The binder covered a surface formed by several helices and an adjoining strand and loop, where basic side chains lay among small hydrophobic patches. The target was an HTH hxlR-type domain-containing protein from Lactobacillaceae, and the binder was a 63-residue helical minibinder. All structures and binding effects described here were computed, and none was measured.

Target sequence: MAKAKNEFTNGASLTLKILGTKWKPLIICHLIDGPLRTLELQRRVKGISAKVLVEQLKQLEADEIIDRRVFNEVPPHVEYSLTTTGHSLAKVLGSMSYWGEQQAQQLNNNGQNIKLEYLDHEKWTK

Starting binder sequence: MDFKKFTREQVIEYILDEFVPNQDEKLEKFGLEDILENGGVSSEADDKEFNELIEERYEELIA

Folding the sequences together gives this model.
Amino acid sequence: MAKAKNEFTNGASLTLKILGTKWKPLIICHLIDGPLRTLELQRRVKGISAKVLVEQLKQLEADEIIDRRVFNEVPPHVEYSLTTTGHSLAKVLGSMSYWGEQQAQQLNNNGQNIKLEYLDHEKWTK
Amino acid sequence: MDFKKFTREQVIEYILDEFVPNQDEKLEKFGLEDILENGGVSSEADDKEFNELIEERYEELIA
Repeated sequence: MAKAKNEFTNGASLTLKILGTKWKPLIICHLIDGPLRTLELQRRVKGISAKVLVEQLKQLEADEIIDRRVFNEVPPHVEYSLTTTGHSLAKVLGSMSYWGEQQAQQLNNNGQNIKLEYLDHEKWTK
Repeated sequence: MDFKKFTREQVIEYILDEFVPNQDEKLEKFGLEDILENGGVSSEADDKEFNELIEERYEELIA
């Protein structure tokens, strides 16, 4: 029988499902220092389209990684912030980034040509 | 509310904020296989269609 949609082999499998795409780690990274409005977040996550941003934000909120807060100004606006769970996940991503940066160096010492666009592991742990 | 009084950026942000409400049942579709298939990638055609929906909503609000 196929595994049910709410069943995962282990915690790592669940974590990978939650993180799903390159965009979710980038969104989480930019929220570490505090809440951001929707368009400011889009500007900081370089290259993300409006469609993808909206989809990623819905998914992160559904997984309880971010909070969405509506401010009833004129016009109203929304800010996104990391939940307590989101901050704990950011620390996991920082460890992953550190490991990847060390591994890239090792592979390059052995003649591969791994290029990381960002060296950012320290940003994840604030 | 009179949207003509706001900048284009303010109105676009308002529209995006309309599109993100967490009213879906929790997103049950995503497994590891879906993660690999989707990758957070949208086609240029899908992005264009979405931007057209934003522009249509913009014109409604400022009409």

Each mutant was made from the baseline, meaning the best design so far, and compared with it. All substitutions were in the binder.

## Mutant 1: p.Tyr14Phe

Tyr14, in the binder's first helix, rested against target Pro76. The read on p.Tyr14Phe was probably no real difference in predicted affinity, and the starting design remained the baseline. Phe14 kept the proline contact, suggesting that the ring sufficed and the hydroxyl added little.

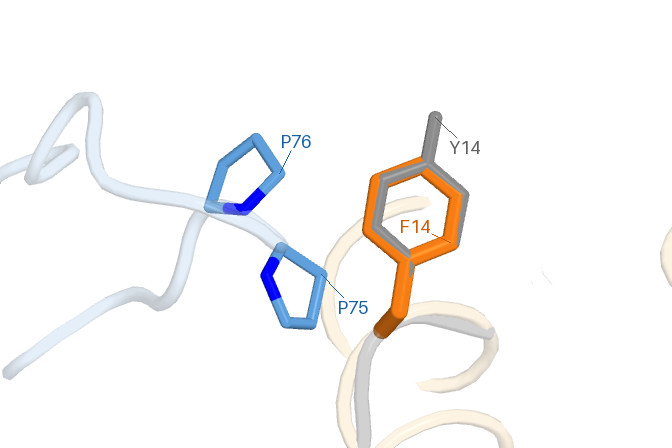
The p.Tyr14Phe site, with the old side chain in gray, the new one in orange, and target Pro75 and Pro76 in blue. The close-ups each come from a single predicted structure, whose polar contacts are dashed; the text counts only contacts that most of the models share.

## Mutant 2: p.Asn22His

Asn22, in the loop after the binder's first helix, only grazed target Lys58. For p.Asn22His, the computed binding call was unchanged relative to the baseline, which was retained. His22 made a backbone hydrogen bond to Lys58, while binder Phe19 and Val20 lost contact with target Val54 and Lys58, respectively. The gain and losses may have cancelled.

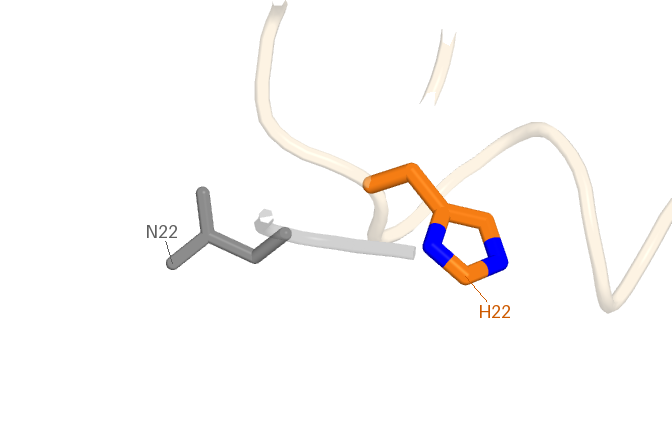
The p.Asn22His site, with the old binder overlaid on the new pose and no target residue close enough to draw.

## Mutant 3: p.Glu13Gln and p.Glu28Gly

Binder Glu13, in helix 1, lay against target Arg37 and Leu39, formed a salt bridge with Arg37, and hydrogen-bonded to the backbone of Thr38 and Leu39. Binder Glu28, in helix 2, had no stable target contact. The combined p.Glu13Gln and p.Glu28Gly change hurt predicted binding and was dropped.

The mutant could not be placed reliably on the target. Glutamine lacks the charge for a salt bridge, and glycine tends to destabilize helices, so either substitution could have been responsible.

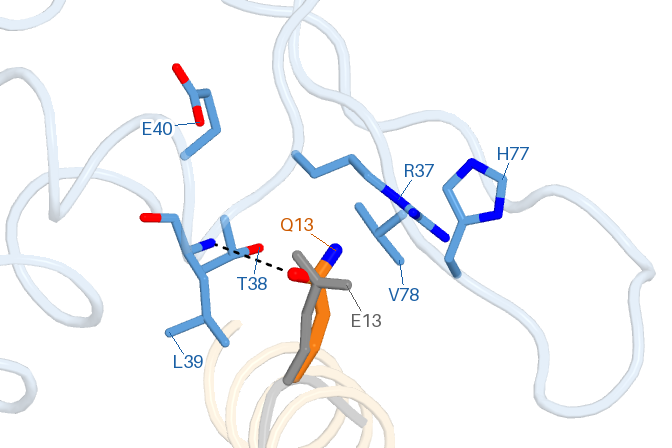
The p.Glu13Gln site with target Arg37, Thr38, Leu39, Glu40, His77 and Val78.

## Mutant 4: p.Phe50Glu

Phe50, in binder helix 3, covered target Ala50, Lys51 and Val54. As a result of p.Phe50Glu, predicted affinity fell, and phenylalanine was retained. No dependable binding geometry emerged. A carboxylate was probably a poor replacement for a ring on this largely nonpolar patch, even with a lysine nearby.

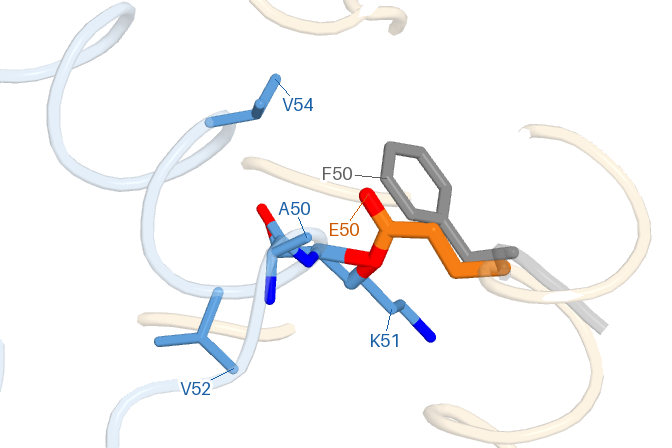
The p.Phe50Glu site with target Ala50, Lys51, Val52 and Val54.

## Mutant 5: p.Leu27Trp and p.Asp34Glu

Neither Leu27, in binder helix 2, nor Asp34, in the following loop, touched the target consistently. The read on p.Leu27Trp with p.Asp34Glu was probably no real difference in modelled affinity, and neither was kept.

Trp27 reached target Val54 and Lys58, while Glu34 stayed unengaged. Binder Leu16 also gained contact with target Ala50 and Val54, and binder Ile35 with target Glu55. The contacts did not explain why this extra packing brought no benefit.

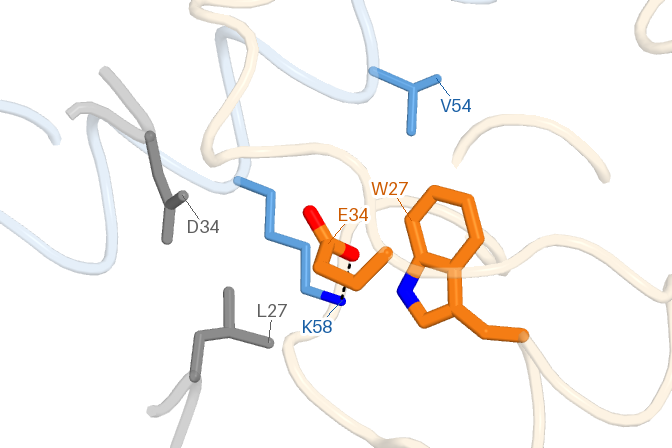
The p.Leu27Trp and p.Asp34Glu sites with target Val54 and Lys58, the old binder overlaid on the new pose.

## Mutant 6: p.Glu49Arg

Glu49, in binder helix 3, had no persistent partner on the target. For p.Glu49Arg, the computed binding call was an improvement, and this mutant became the baseline.

Arg49 had no persistent partner either. Elsewhere, binder Leu16 met target Val54, and binder Gln23 hydrogen-bonded to the Val54 backbone and leaned on target Lys58. The charge reversal may have acted indirectly through the binder's own fold, but no direct contact accounted for the gain.

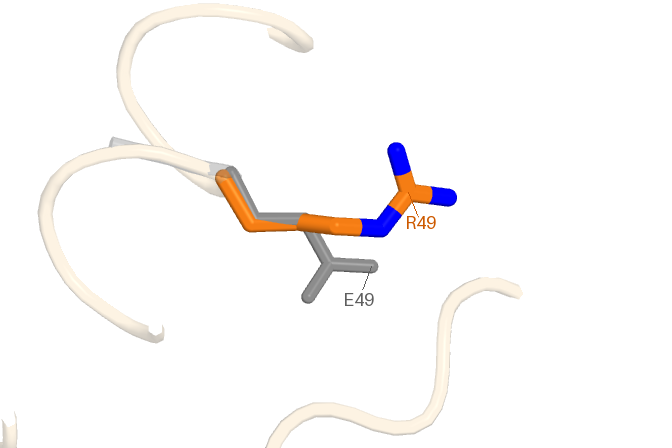
The p.Glu49Arg site, with no target residue near enough to draw.

## Mutant 7: p.Ile35Ala

In the new baseline, binder loop residue Ile35 sat against target Val52 and Glu55. The p.Ile35Ala change was neutral for predicted binding and was not kept. Ala35 traded that packing for a backbone hydrogen bond to Glu55, and binder Asp34 came close to the same negatively charged residue. The large hydrophobic side chain appeared dispensable.

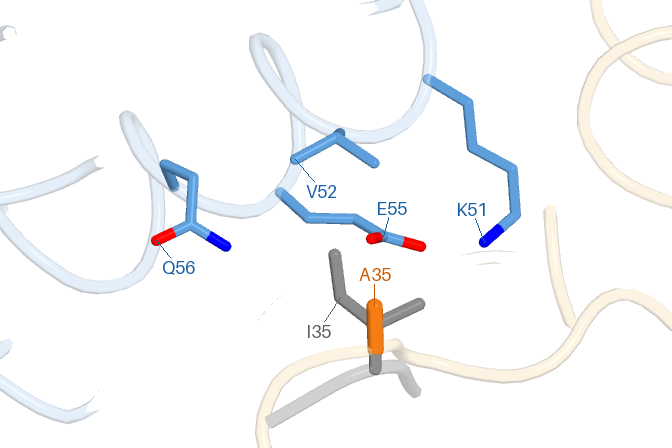
The p.Ile35Ala site with target Lys51, Val52, Glu55 and Gln56.

## Mutant 8: p.Asp17Met

Asp17, in binder helix 1, hydrogen-bonded to target Thr38 and the Val78 backbone, touched Val78, and made a backbone hydrogen bond to target Arg68. As a result of p.Asp17Met, modelled affinity declined, so aspartate stayed.

Met17 kept the Arg68 bond and lay against target Pro76 and Val78, but lost the other hydrogen bonds. Binder Glu13 and Gln23 also lost their bonds to the target backbone, although binder Ile12 and Leu16 gained contact with target Leu39. Nonpolar packing apparently could not replace this polar network.

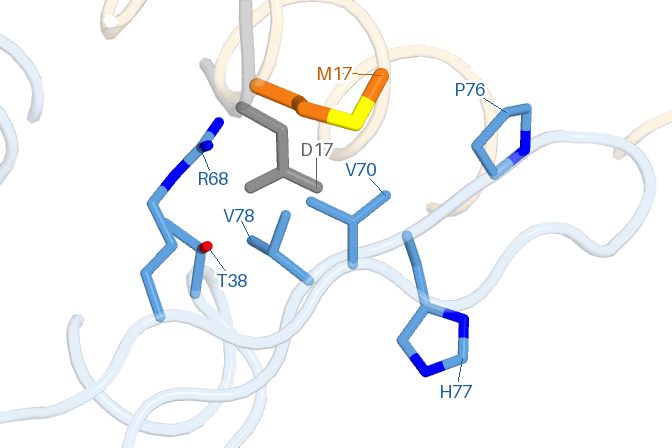
The p.Asp17Met site with target Thr38, Arg68, Val70, Pro76, His77 and Val78.

## Mutant 9: p.Gly40Leu

Gly40, in the binder's long loop, made a backbone hydrogen bond to target Trp23. The read on p.Gly40Leu was probably no real difference in predicted affinity, and the baseline stood. Leu40 held no stable target contact, which suggested that the lost bond had contributed little.

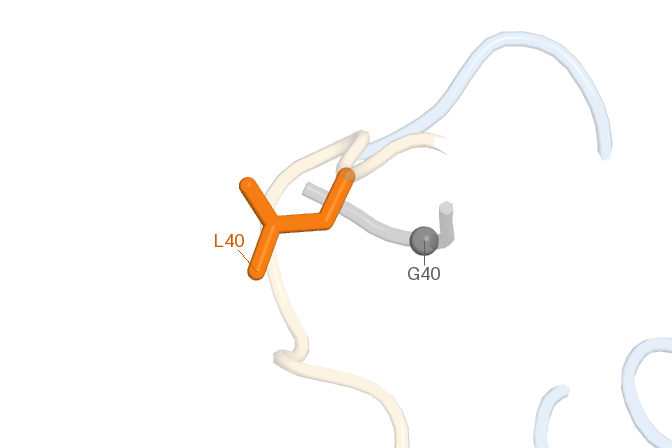
The p.Gly40Leu site, with the old binder overlaid on the new pose and no target residue within drawing range.

## Mutant 10: p.Phe50Arg

The p.Phe50Arg substitution replaced the binder ring that lay over target Ala50, Lys51 and Val54. The computed binding call was greatly weakened relative to the baseline, and the mutant was discarded. Its position on the target was uncertain. Since both charges had fared badly here, loss of hydrophobic packing was the likely shared cause, perhaps compounded by repulsion between arginine and target Lys51.

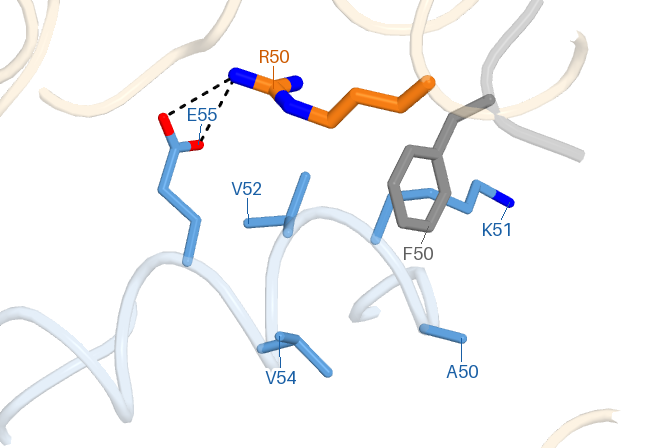
The p.Phe50Arg site with target Ala50, Lys51, Val52, Val54 and Glu55.

## Mutant 11: p.Asp46Glu

Asp46, in binder helix 3, lay alongside target Lys51. The p.Asp46Glu change was neutral for modelled binding and was not adopted. Glu46 preserved both charge and contact, which probably explained the tolerance. Elsewhere, binder Pro21 and Leu36 gained contacts with target Lys58 and Glu55, respectively, while binder Leu16 and Gln23 lost contacts around target Val54 and Lys58.

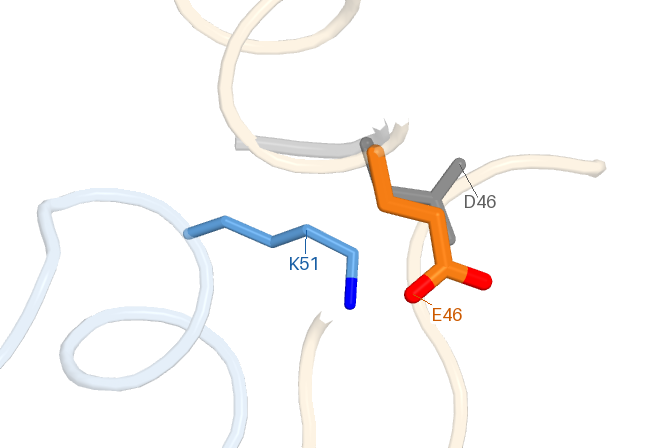
The p.Asp46Glu site with target Lys51.

## Mutant 12: p.Gln10Ala and p.Leu27Gln

Gln10, in binder helix 1, brushed target Pro75, and binder Leu27 rested on target Glu55 in this baseline. As a result of p.Gln10Ala and p.Leu27Gln, predicted affinity dropped, and both were set aside.

Neither new residue engaged the target steadily. Packing was also lost between binder Leu16 and target Val54, and between binder Asp47 and target Ser49. The interface may have loosened, but the effect could not be assigned to either substitution.

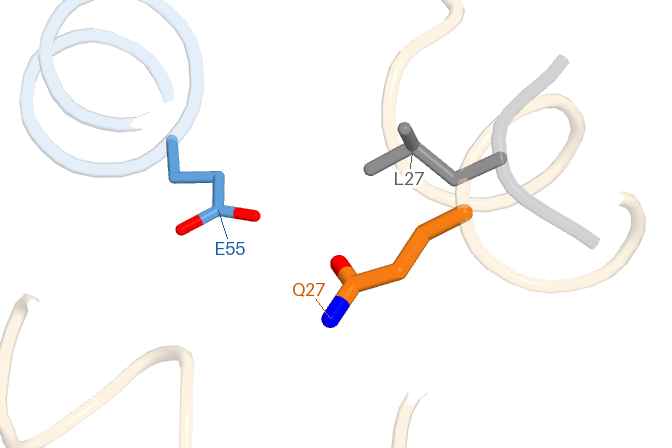
The p.Leu27Gln site with target Glu55.

## Mutant 13: p.Gln23Leu

Gln23, in binder helix 2, hydrogen-bonded to the backbone of target Val54 and touched target Glu55 and Lys58. The read on p.Gln23Leu was a probable gain in predicted affinity, and it joined p.Glu49Arg in the baseline.

Leu23 nestled against all three target residues, probably suiting the valine and the aliphatic stems of its charged neighbours. Binder Leu16 gained contact with target Leu39, and binder Ile35 made a backbone hydrogen bond to Glu55. These gains apparently outweighed the loss of a salt bridge from binder Asp24 to Lys58 and the approach of binder Asp34 to the like-charged Glu55.

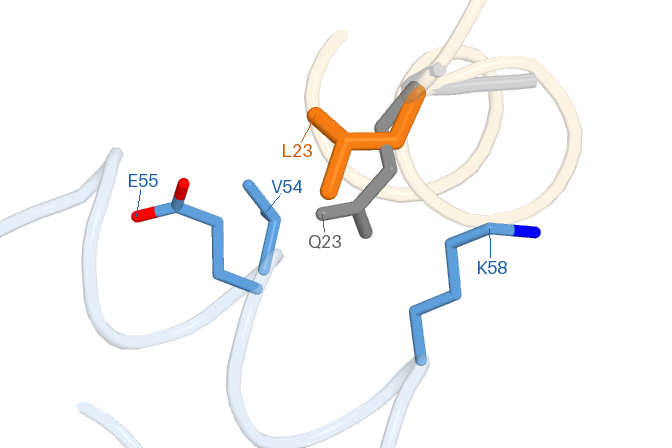
The p.Gln23Leu site with target Val54, Glu55 and Lys58.

## Mutant 14: p.Lys26Ile and p.Ile35Ser

Lys26, in binder helix 2, had no lasting target contact. Binder Ile35 touched target Val52 and Glu55 and made a backbone hydrogen bond to the latter. For p.Lys26Ile with p.Ile35Ser, the computed binding call was a large improvement, and both entered the baseline.

Ser35 gave up the packing, kept the backbone bond and added a side-chain hydrogen bond to Glu55. The backbone bond from binder Gly40 to target Trp23 reappeared, while Ile26 remained off the interface. A hydroxyl is a good partner for a carboxylate, but isoleucine might also have stabilized the binder, so the credit belonged to the pair.

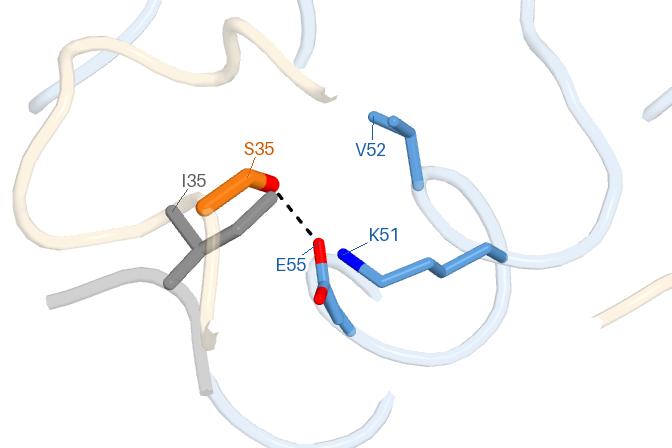
The p.Ile35Ser site with target Lys51, Val52 and Glu55.

## Mutant 15: p.Glu9Gln

Glu9, in binder helix 1, touched target Leu39 and formed a salt bridge with target Arg43. The p.Glu9Gln change was neutral for predicted binding and was not carried forward. Gln9 kept only the leucine contact. The salt bridge seemed to be worth little, as is common for ion pairs exposed to water.

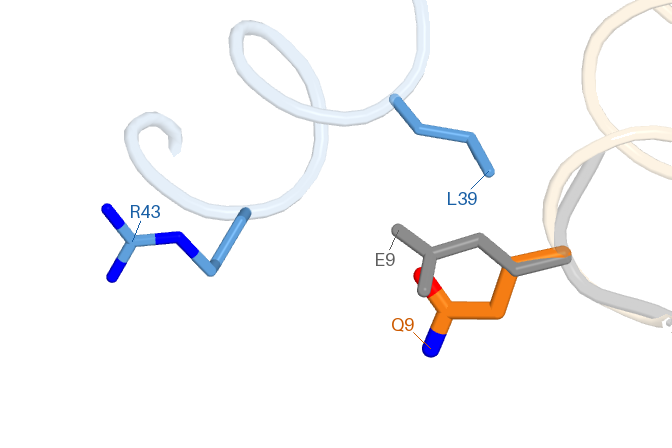
The p.Glu9Gln site with target Leu39 and Arg43.

## Mutant 16: p.Glu13Thr and p.Leu23Ser

Binder Glu13 held its network with target Arg37, Thr38 and Leu39, while binder Leu23 lay against target Val54, Glu55 and Lys58. As a result of p.Glu13Thr and p.Leu23Ser, computed affinity decreased, and the baseline was kept.

Thr13 retained only the Leu39 packing, and Ser23 scarcely reached leucine's former partners. New contacts from binder Phe19, Val20 and Pro21 to target Val54, Leu57 and Lys58 did not compensate. Both replacements were plausibly too short, though their effects were not separated.

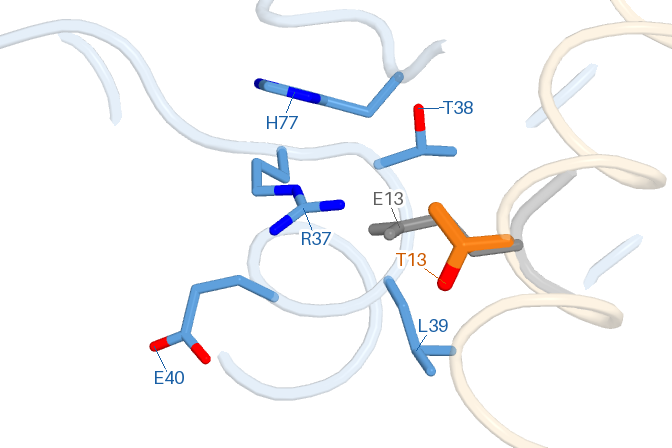
The p.Glu13Thr site with target Arg37, Thr38, Leu39, Glu40 and His77.

## Mutant 17: p.Val20Ile and p.Gly40Asp

Val20, in binder helix 1, touched target Val54 and Lys58, and binder Gly40 made its backbone bond to target Trp23. The read on p.Val20Ile with p.Gly40Asp was probably no real difference in expected affinity, so neither was adopted.

Ile20 kept the same partners. Asp40 hydrogen-bonded to target Thr21 and Gln56 and lay against Thr21 and Trp23, while binder Pro21 lost contact with target Arg68. The new bonds may only have repaid the cost of stripping water from a carboxylate.

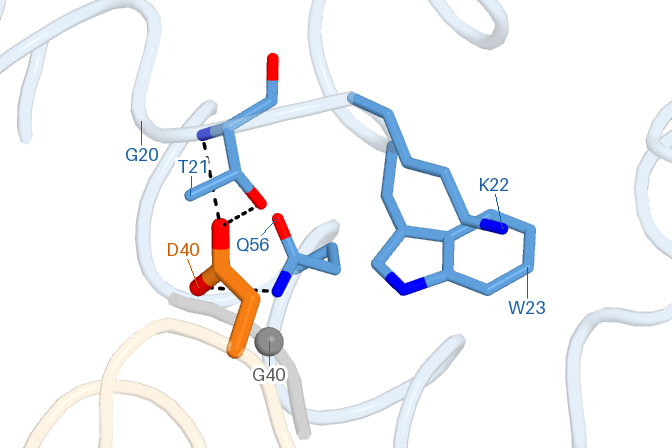
The p.Gly40Asp site with target Gly20, Thr21, Lys22, Trp23 and Gln56.

## Mutant 18: p.Phe6Tyr and p.Gly40Ile

Phe6, in the binder's N-terminal loop, rested on target Val74 and Pro75, and binder Gly40 bonded to target Trp23. The combined p.Phe6Tyr and p.Gly40Ile change hurt predicted binding and was dropped.

Tyr6 kept the packing and added a hydrogen bond to the Val74 backbone. Ile40 touched target Lys22 instead of Trp23, and binder Ser42 lost its hydrogen bond to target Lys51. Since leucine and aspartate had been tolerated at position 40, beta-branching may have strained the loop, but a cost from tyrosine could not be excluded.

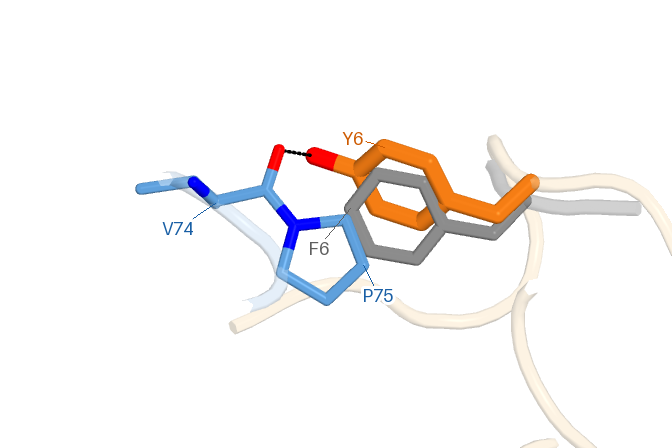
The p.Phe6Tyr site with target Val74 and Pro75.

## Mutant 19: p.Asp24Glu

Asp24, in binder helix 2, made only glancing contact with target Lys58. With p.Asp24Glu, predicted affinity was neither gained nor lost, and aspartate stayed. Glu24 engaged the lysine just as lightly, so the extra length apparently offered nothing.

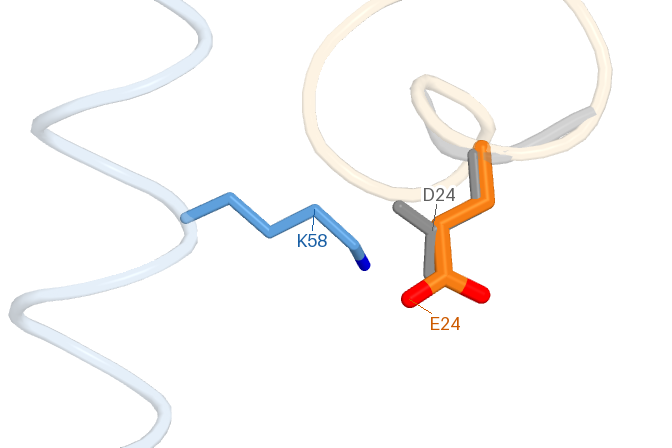
The p.Asp24Glu site with target Lys58.

## The resulting design

The best design was mutant 14, which carried p.Gln23Leu, p.Lys26Ile, p.Ile35Ser and p.Glu49Arg. Its predicted binding was far better than that of the start, and its interface was modelled with confidence.

Final binder sequence: MDFKKFTREQVIEYILDEFVPNLDEILEKFGLEDSLENGGVSSEADDKRFNELIEERYEELIA

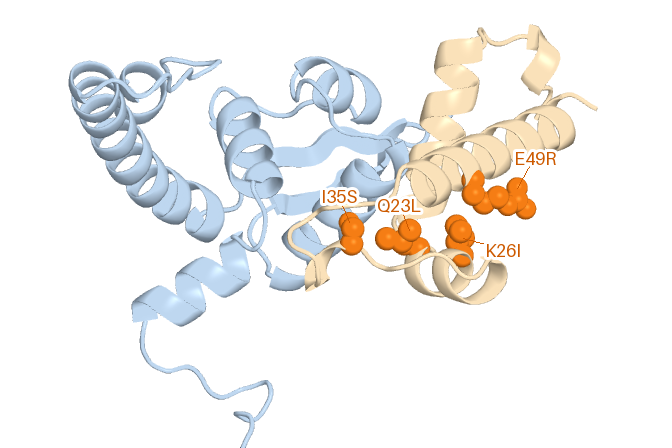
The whole final complex, with the target in pale blue, the binder in pale orange, and side chains that differ from the start as orange spheres.

## What the predictions favored

The predictions favored hydrophobic side chains around target Val54, especially phenylalanine at binder position 50 and leucine at 23, with binder Val20 alongside. Toward target Arg37, Thr38, Leu39 and Val78, they favored acidic hydrogen-bond acceptors, namely binder Asp17 and probably Glu13, which was only ever changed in double mutants. Binder Ser35, facing target Glu55, was favored together with Ile26, and binder Arg49 was favored without a direct contact to explain it.

Conservative substitutions were tolerated at binder positions 9, 14, 20, 24 and 46, and extra contacts alone did not ensure better predicted binding. The predictions argued most clearly against either charge at binder position 50, particularly arginine, and against replacing Asp17 with nonpolar methionine. On the weaker evidence of paired substitutions, they also disfavored removing the charge at 13 alongside glycine at 28 or serine at 23, alanine at 10 with glutamine at 27, and tyrosine at 6 with isoleucine at 40.